Mutating an antibody against flap endonuclease Xni

The target was the 5'-3' exonuclease domain of flap endonuclease Xni from Shewanella amazonensis: ERHQLLDYIALCGDSGNKIPGIPGIGPKSASELLRTYRSLANLYHSLGTLGSRQANKLREGRDMARLSYKLAKLQTELPLHLKLSDLRVN

The starting antibody Fv had these heavy (H:) and light (L:) chains, each numbered sequentially: VH: QVQLVQSGAEVKKPGASVKVSCKASGYTFTDYYINWMRQAPGQGLEWMGWIDAKDGSTTYADKFQGRVTFTLDTSISTAYMELSRLRSDDTAVYYCARPESPAFNITFHYWGQGTLVTVSS VL: DVVMTQSPLSLPVTLGQPASISCRSSQSVLAEFDEYFLHWYLQKPGQSPQLLIYLLSNRASGVPDRFSGSGSGTDFTLKISRVEAEDVGVYYCMQSLYLPRTFGQGTKLEIK

A model of the two together, with the target as the first chain:
């Protein structure tokens, strides 16, 4: 799903496009969280349902998730044949 | 299979109390919230509040605060809604409902069959 | 409380024709990460409500693709591309961002 792609990138980042994600949240964890919580908004709405270690990572990384979401969203506003990495190739 | 089976219809006089049961099966009862809604005849749905089956903590809509009590009996996987000082405008079908999963608690996916409570003199 | 206002309240539709139901919230129900906590339920005659659409535009399991949800700001729309007899019932929007959770007053869809 296209909406889940932005949420996924906001969690674990996208190194090809220099999007950081949340430190300590990798692709496997991001996929599991989104399968379970269905959206990043619901995940942050539901932090009390997580184990304390994971909840703390998400709480501490909230600003980074917001930044990464915005960066990923900017990529989707570019023409489909261009990527952020293509613009940086200089 | 997830099921929520509610107690039968009740007829009450103004000033009385009613206690509606909601028996759950097909899942781990203590993992989920139970929400309560009501629907007056020919009217829309109204959320009354919820109870967390894990620890019994409750949230009531302000409109019902002071008149409604949610309780549990976890030994029989049953939630209860008790509404006191009944008025004729409390005549409604009362529903219990559960979210789809503990992590997706922002919608009502499984509903009981409803319990008609009629309040008349 | 967030007031959810639906229109129309009564919607007679010819079989096979499209239908559209509006829902307006009295304040924003937009959460972080561009997610509207806005949902649609269908209550068929004599039945309990059933979830139809969640988080603005996602169909619940088993819901036909003729149902779609959309919206922005405080204005939301449920569309049925071709109404079938089984679609008769009352449609409710609901917001779950704020407590108390609140429903619209309902739109009764009938076949004329």
């Amino acid at each position: 799903e296209r909406h889940q792609l932005l949420d996924y990138i906001a969690l674990c980042g996208d190194s090809g496009n220099k999007i950081p994600g949340i430190p300590g949240i990798g692709p496997k964890s991001a996929s599991e969280l989104l399968r379970t919580y269905r959206s990043l908004a619901n995940l942050y709405h539901s932090l009390g349902t997580l184990g304390s270690r994971q909840a703390n990572k998400l709480r501490e990384g909230r600003d980074m998730a917001r930044l990464s979401y915005k960066l990923a969203k900017l990529q989707t506003e570019l023409p489909l044949h261009l990527k952020l990495s293509d613009l940086r190739v200089n | 299979q997830v099921q929520l089976v509610q107690s039968g219809a009740e007829v009450k006089k103004p000033g009385a109390s009613v206690k509606v049961s909601c028996k759950a099966s097909g899942y781990t009862f203590t993992d989920y919230y139970i929400n309560w809604m009501r629907q007056a005849p020919g009217q829309g749905l109204e959320w009354m509040g919820w109870i967390d089956a894990k620890d019994g903590s409750t949230t009531y809509a302000d409109k019902f605060q002071g008149r409604v009590t949610f309780t549990l009996d976890t030994s029989i996987s049953t939630a209860y809604m008790e509404l006191s000082r009944l008025r004729s405008d409390d005549t409604a079908v009362y529903y219990c409902a559960r979210p789809e999963s503990p992590a997706f608690n922002i919608t009502f996916h499984y509903w009981g069959q409803g319990t008609l409570v009629t309040v008349s003199s | 409380d967030v007031v959810m206002t639906q229109s129309p309240l009564s919607l007679p539709v010819t079989l096979g024709q499209p239908a559209s139901i509006s829902c307006r919230s009295s304040q924003s129900v937009l959460a972080e990460f561009d997610e509207y906590f806005l949902h649609w339920y269908l209550q068929k005659p004599g039945q309990s409500p059933q979830l139809l659409i969640y988080l603005l535009s996602n169909r619940a399991s088993g819901v036909p693709d003729r149902f779609s949800g959309s919206g922005s700001g405080t204005d939301f729309t449920l569309k049925i591309s071709r109404v079938e007899a089984e679609d008769v019932g009352v449609y409710y929007c609901m917001q779950s961002l704020y407590l108390p959770r609140t429903f619209g007053q309902g739109t009764k869809l009938e076949i004329k």

All structures and binding effects here were predicted, not measured.

The first mutant combined H:Glu100 to Met with L:Phe37 to Asn, and it was predicted to bind far less strongly than its parent, the starting design. H:Glu100, in CDR-H3, had formed a salt bridge with the target's Arg38, while L:Phe37, in CDR-L1, had rested against the target's Ala41 and His45. With the charge and the ring both gone, the antibody could not be placed reliably. Either loss could have been responsible, and neither mutation was kept.

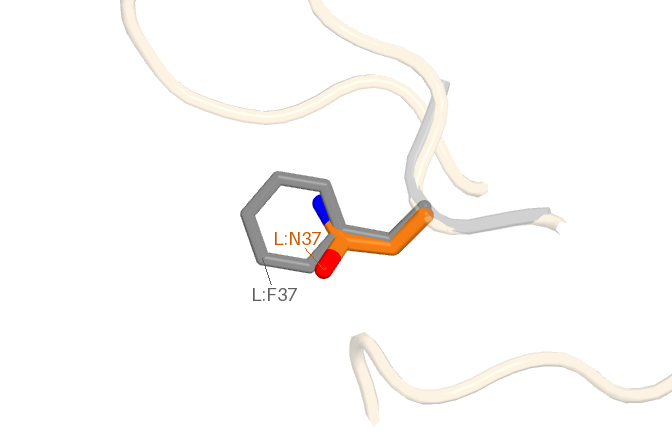
L:Phe37 to Asn, with the old binder laid onto the new pose and no target residue near enough to draw; close-ups show old side chains in gray, new ones in orange and target residues in blue. Throughout, dashed lines are the polar contacts of just the one model drawn; the discussion ignores those that don't recur across predictions.

Next came H:Ala103 to Thr with H:Phe104 to Asp, and the model suggested that this pair left affinity far lower than before. In CDR-H3, the alanine had nestled against the target's Thr36 and Tyr37, its backbone hydrogen-bonded to Asn42, and the phenylalanine had covered the target's Arg38 and Asn42. The mutant had no dependable pose. Perhaps a branched side chain crowded the site, or aspartate could not replace the ring's packing. The parent stayed.

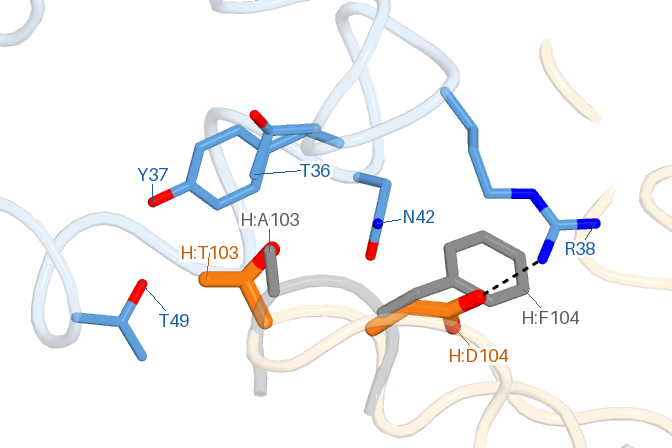
H:Ala103 to Thr and H:Phe104 to Asp, with target Thr36, Tyr37, Arg38, Asn42 and Thr49.

For H:Lys54 to Gly together with L:Asp34 to Glu, predicted affinity was severely compromised. The lysine, in CDR-H2, had made no lasting contact, but the aspartate, in CDR-L1, had touched the target's Tyr69 and formed a salt bridge with its Lys73. No clear binding arrangement emerged, and the pair was discarded. Glutamate's extra carbon may have misplaced the charge, although glycine could also have loosened CDR-H2.

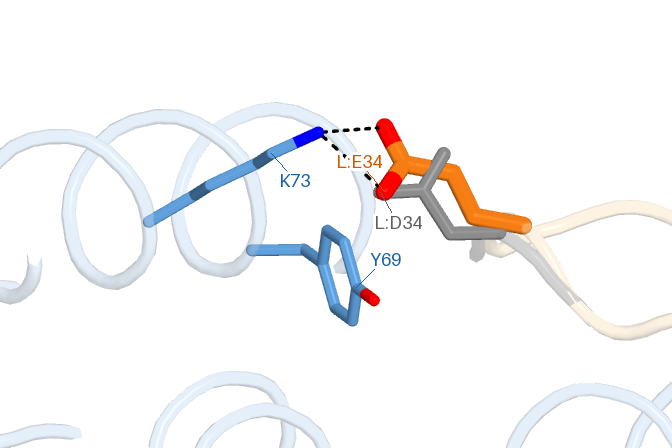
L:Asp34 to Glu, with target Tyr69 and Lys73.

The L:Tyr54 to Asp mutant was one to drop, with far worse computed binding. This framework tyrosine had lain against the target's Arg38. You might expect an acid to suit an arginine, yet the complex could no longer be modelled with confidence. The broad ring probably offered a surface that short aspartate could not supply.

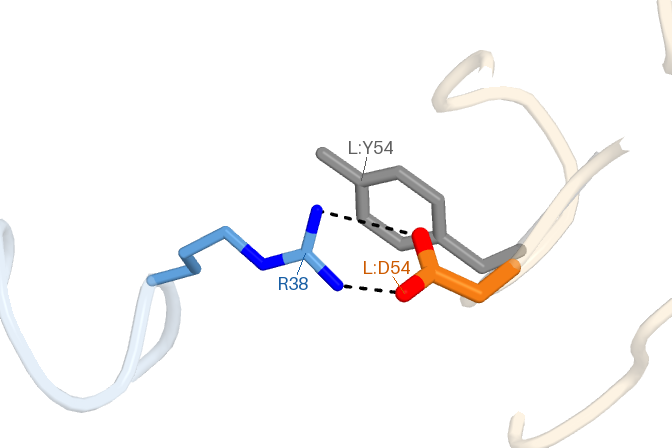
L:Tyr54 to Asp, with target Arg38.

When H:Phe104 to Met and L:Glu35 to Gln were introduced, the predicted complex was tighter, and this mutant became the parent. Where phenylalanine had met the target's Arg38 and Asn42, flexible methionine lay along Tyr37 and Arg38. In CDR-L1, glutamine removed a negative charge that had sat near the target's Asp7, kept the contact with its Ala41 and added Ser39. Elsewhere, H:Ile106 settled against target Asn42, and L:Tyr54 gained a hydrogen bond to target Arg38. Reduced repulsion and better packing were both plausible reasons, but the two mutations were not tested apart.

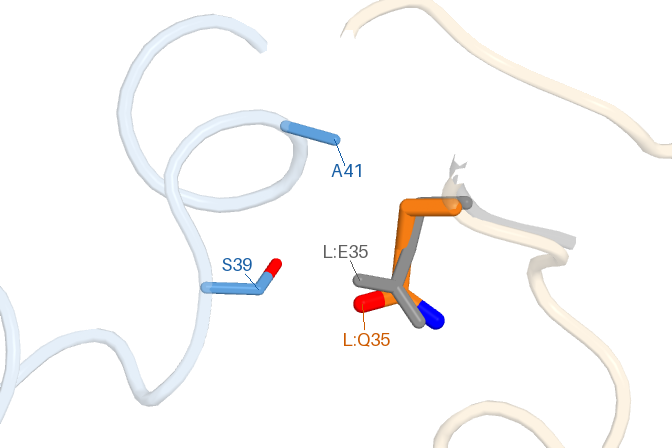
L:Glu35 to Gln, with target Ser39 and Ala41.

With H:Asn105 to Asp built into that parent, the target was expected to find the antibody a slightly tighter partner. The asparagine, in CDR-H3, had made no consistent contact, and the aspartate only brushed the target's His45 and Ser46. A weak polar attraction may have helped, though such light contact explained little. The mutation was carried forward.

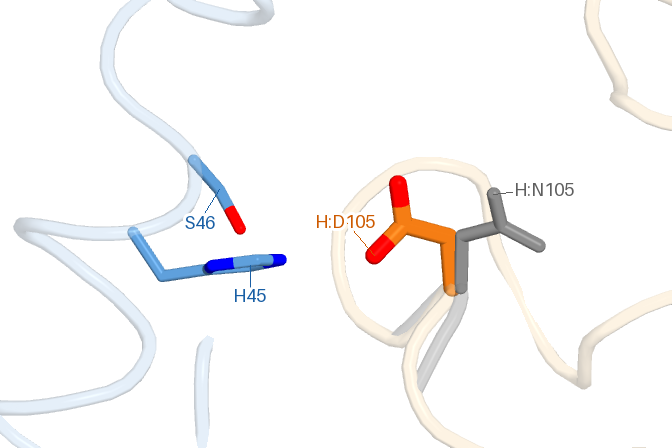
H:Asn105 to Asp, with target His45 and Ser46.

Binding was then assessed for L:Tyr54 to Gln, and the mutant was predicted to bind less strongly than the parent. Tyrosine had given the target's Arg38 both packing and a hydrogen bond. Glutamine hardly reached it, and H:Ile106 also lost its contact with target Asn42. As with aspartate, a smaller polar side chain seemed a poor substitute for the ring, so the tyrosine stayed.

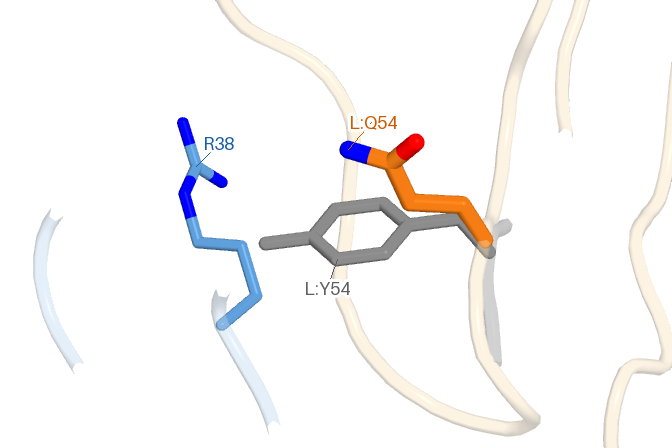
L:Tyr54 to Gln, with target Arg38.

The model suggested that H:Asp105 to Ser with H:Ile106 to Pro left affinity far below the parent's. The aspartate had only grazed the target's His45 and Ser46, whereas the isoleucine had pressed against its Asn42 and His45. The mutant gave no trustworthy pose and was set aside. Proline may have distorted CDR-H3 while removing that packing, but its effect could not be separated from the serine's.

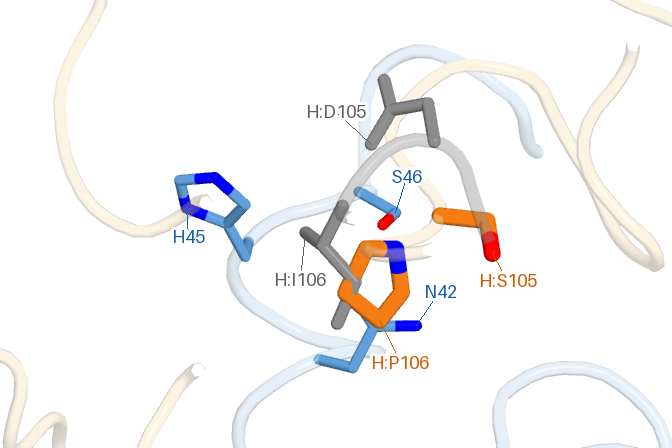
H:Asp105 to Ser and H:Ile106 to Pro, with target Asn42, His45 and Ser46.

For H:Ala103 to Leu alone, computed affinity was badly compromised. Recall that this alanine had fitted against the target's Thr36 and Tyr37, with its backbone bonded to Asn42. With leucine, the antibody's placement became uncertain. The likeliest reading, consistent with the earlier threonine mutant, was that the site had little room beyond a methyl group. Alanine was retained.

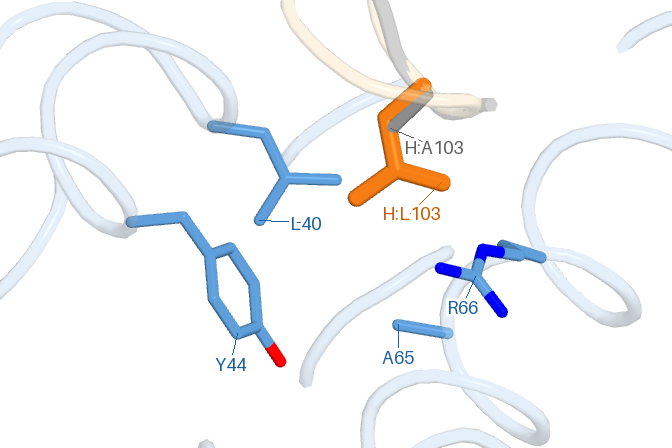
H:Ala103 to Leu, with the old binder laid onto the new pose and target Leu40, Tyr44, Ala65 and Arg66 drawn.

The H:Glu100 to Leu mutant was predicted to bind worse, and it was dropped. The salt bridge to the target's Arg38 gave way to a glancing touch, and H:Ile106 came away from target Asn42. Leucine, like the methionine tried earlier, had no charge to offer the arginine, which suggested that the acid mattered here.

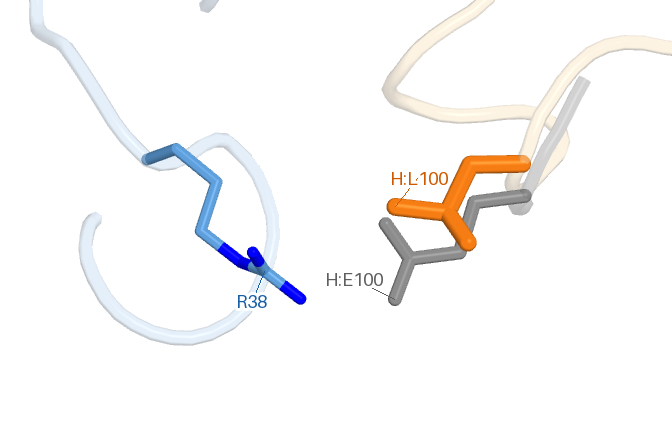
H:Glu100 to Leu, with target Arg38.

When H:Tyr33 to Lys and H:Gly56 to Ala were introduced, the modelled complex was tighter, and both passed into the parent. Neither position, in CDR-H1 and CDR-H2 respectively, touched the target steadily before or after. Their contacts therefore did not explain the gain, though an indirect effect on loop shape or overall charge was possible.

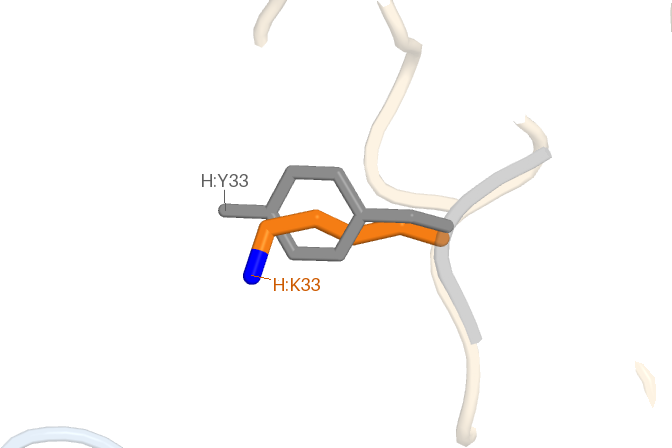
H:Tyr33 to Lys, with no target residue close enough to be drawn.

With L:Gln35 to Glu and L:Tyr98 to His engineered in, the antibody was predicted to be a looser partner. In this parent, the glutamine had hydrogen-bonded to the target's His3 and leaned on His3, Ser39 and Ala41; glutamate kept only the last two. Neither residue at L:98, in CDR-L3, made a stable contact. Meanwhile, H:Ile106 traded target Asn42 for His45, H:Met104 lost target Tyr37, and L:Phe33 lost target Ala41. This fitted a preference for a neutral side chain at L:35, although again a second mutation clouded the comparison. Neither was kept.

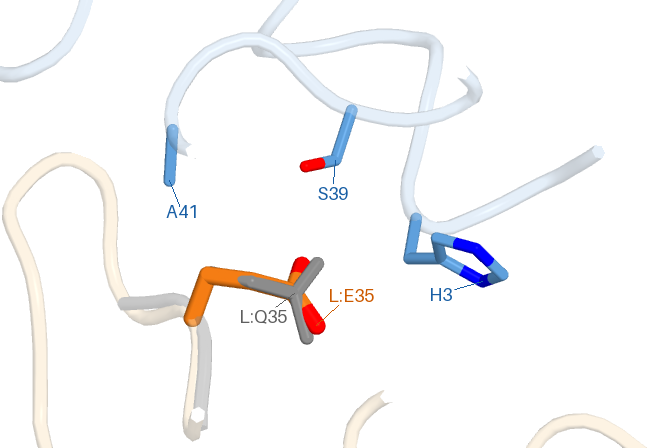
L:Gln35 to Glu, with target His3, Ser39 and Ala41.

Binding was also computed for H:Pro102 to Asn with H:Ala103 to Pro, and it came out far weaker than the parent's. Yet the local contacts survived: H:102 still skimmed target Thr49, and H:103 still met target Thr36 and Tyr37, keeping its backbone bond to Asn42. Farther away, L:Asp34 gained a backbone hydrogen bond to target His3, while H:Met104 lost target Tyr37 and L:Phe33 lost target Ala41. These shifts hardly accounted for so large a fall; moving the proline may have strained CDR-H3. The parent stood.

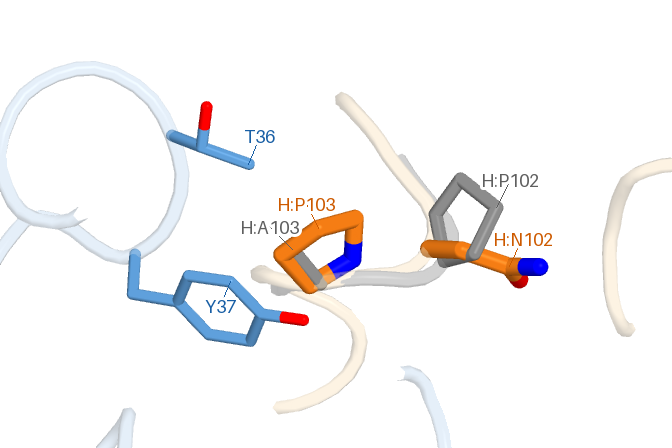
H:Pro102 to Asn and H:Ala103 to Pro, with target Thr36 and Tyr37.

According to the model, L:Phe33 to Leu with L:Asn58 to His left affinity far lower than before. The phenylalanine, in CDR-L1, had sat among the target's helical residues Leu40, Ala41, Tyr44, Ala65, Arg66 and Tyr69, with a backbone hydrogen bond to Tyr69. The asparagine, in CDR-L2, had scarcely reached target Glu1. No convincing pose remained, and the mutant was rejected. Leucine may have underfilled the ring's site, though the histidine could have contributed.

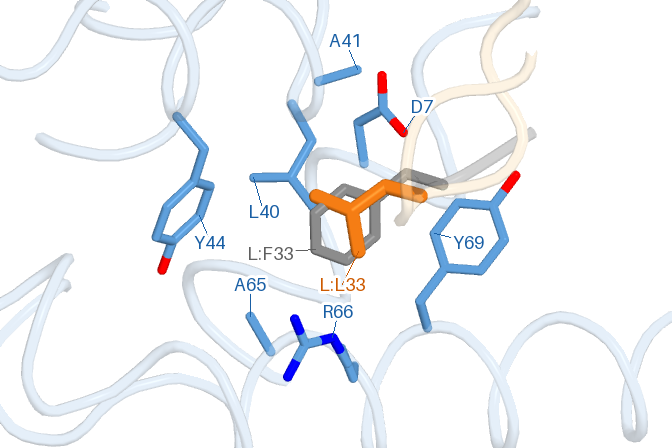
L:Phe33 to Leu, with target Asp7, Leu40, Ala41, Tyr44, Ala65, Arg66 and Tyr69.

The best design thus carried H:Tyr33 to Lys, H:Gly56 to Ala, H:Phe104 to Met, H:Asn105 to Asp and L:Glu35 to Gln. It was predicted to bind far better than the starting antibody, with a confidently modelled interface.

Its sequence was: VH: QVQLVQSGAEVKKPGASVKVSCKASGYTFTDYKINWMRQAPGQGLEWMGWIDAKDASTTYADKFQGRVTFTLDTSISTAYMELSRLRSDDTAVYYCARPESPAMDITFHYWGQGTLVTVSS VL: DVVMTQSPLSLPVTLGQPASISCRSSQSVLAEFDQYFLHWYLQKPGQSPQLLIYLLSNRASGVPDRFSGSGSGTDFTLKISRVEAEDVGVYYCMQSLYLPRTFGQGTKLEIK

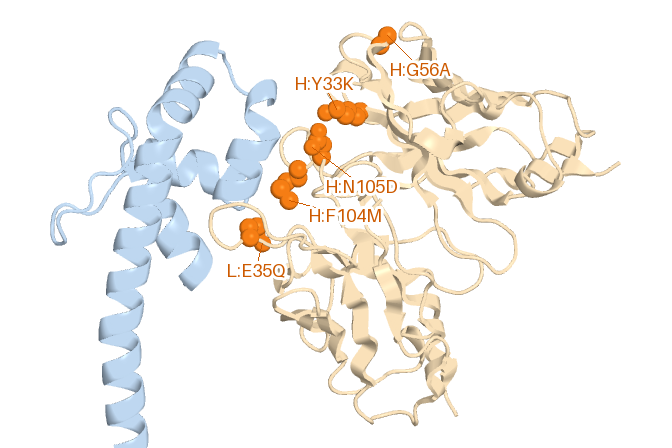
The whole final complex, with the target in pale blue, the binder in pale orange and side chains that differ from the start as orange spheres.

So what did this target want from a binder? In CDR-L1, the predictions favored aromatic rings at L:33, among the target's helices, and at L:37, against its Ala41, Asn42 and His45. They also favored neutral glutamine at L:35 and aspartate at L:34, facing target Lys73, although all these preferences came from paired mutations. L:Glu32, never varied, formed salt bridges with target Arg62 and Arg66.

Around the target's Arg38, the predictions favored an acid at H:100 and tyrosine at L:54, with a small alanine nearby at H:103, each supported by a single mutation. Nonpolar H:Met104 and H:Ile106 completed the packing, and aspartate at H:105 helped slightly. The changes to avoid, on this computed evidence, were added bulk at H:103, new prolines in CDR-H3, acids at H:104, L:35 or L:54, and the loss of the charge or the ring that held target Arg38.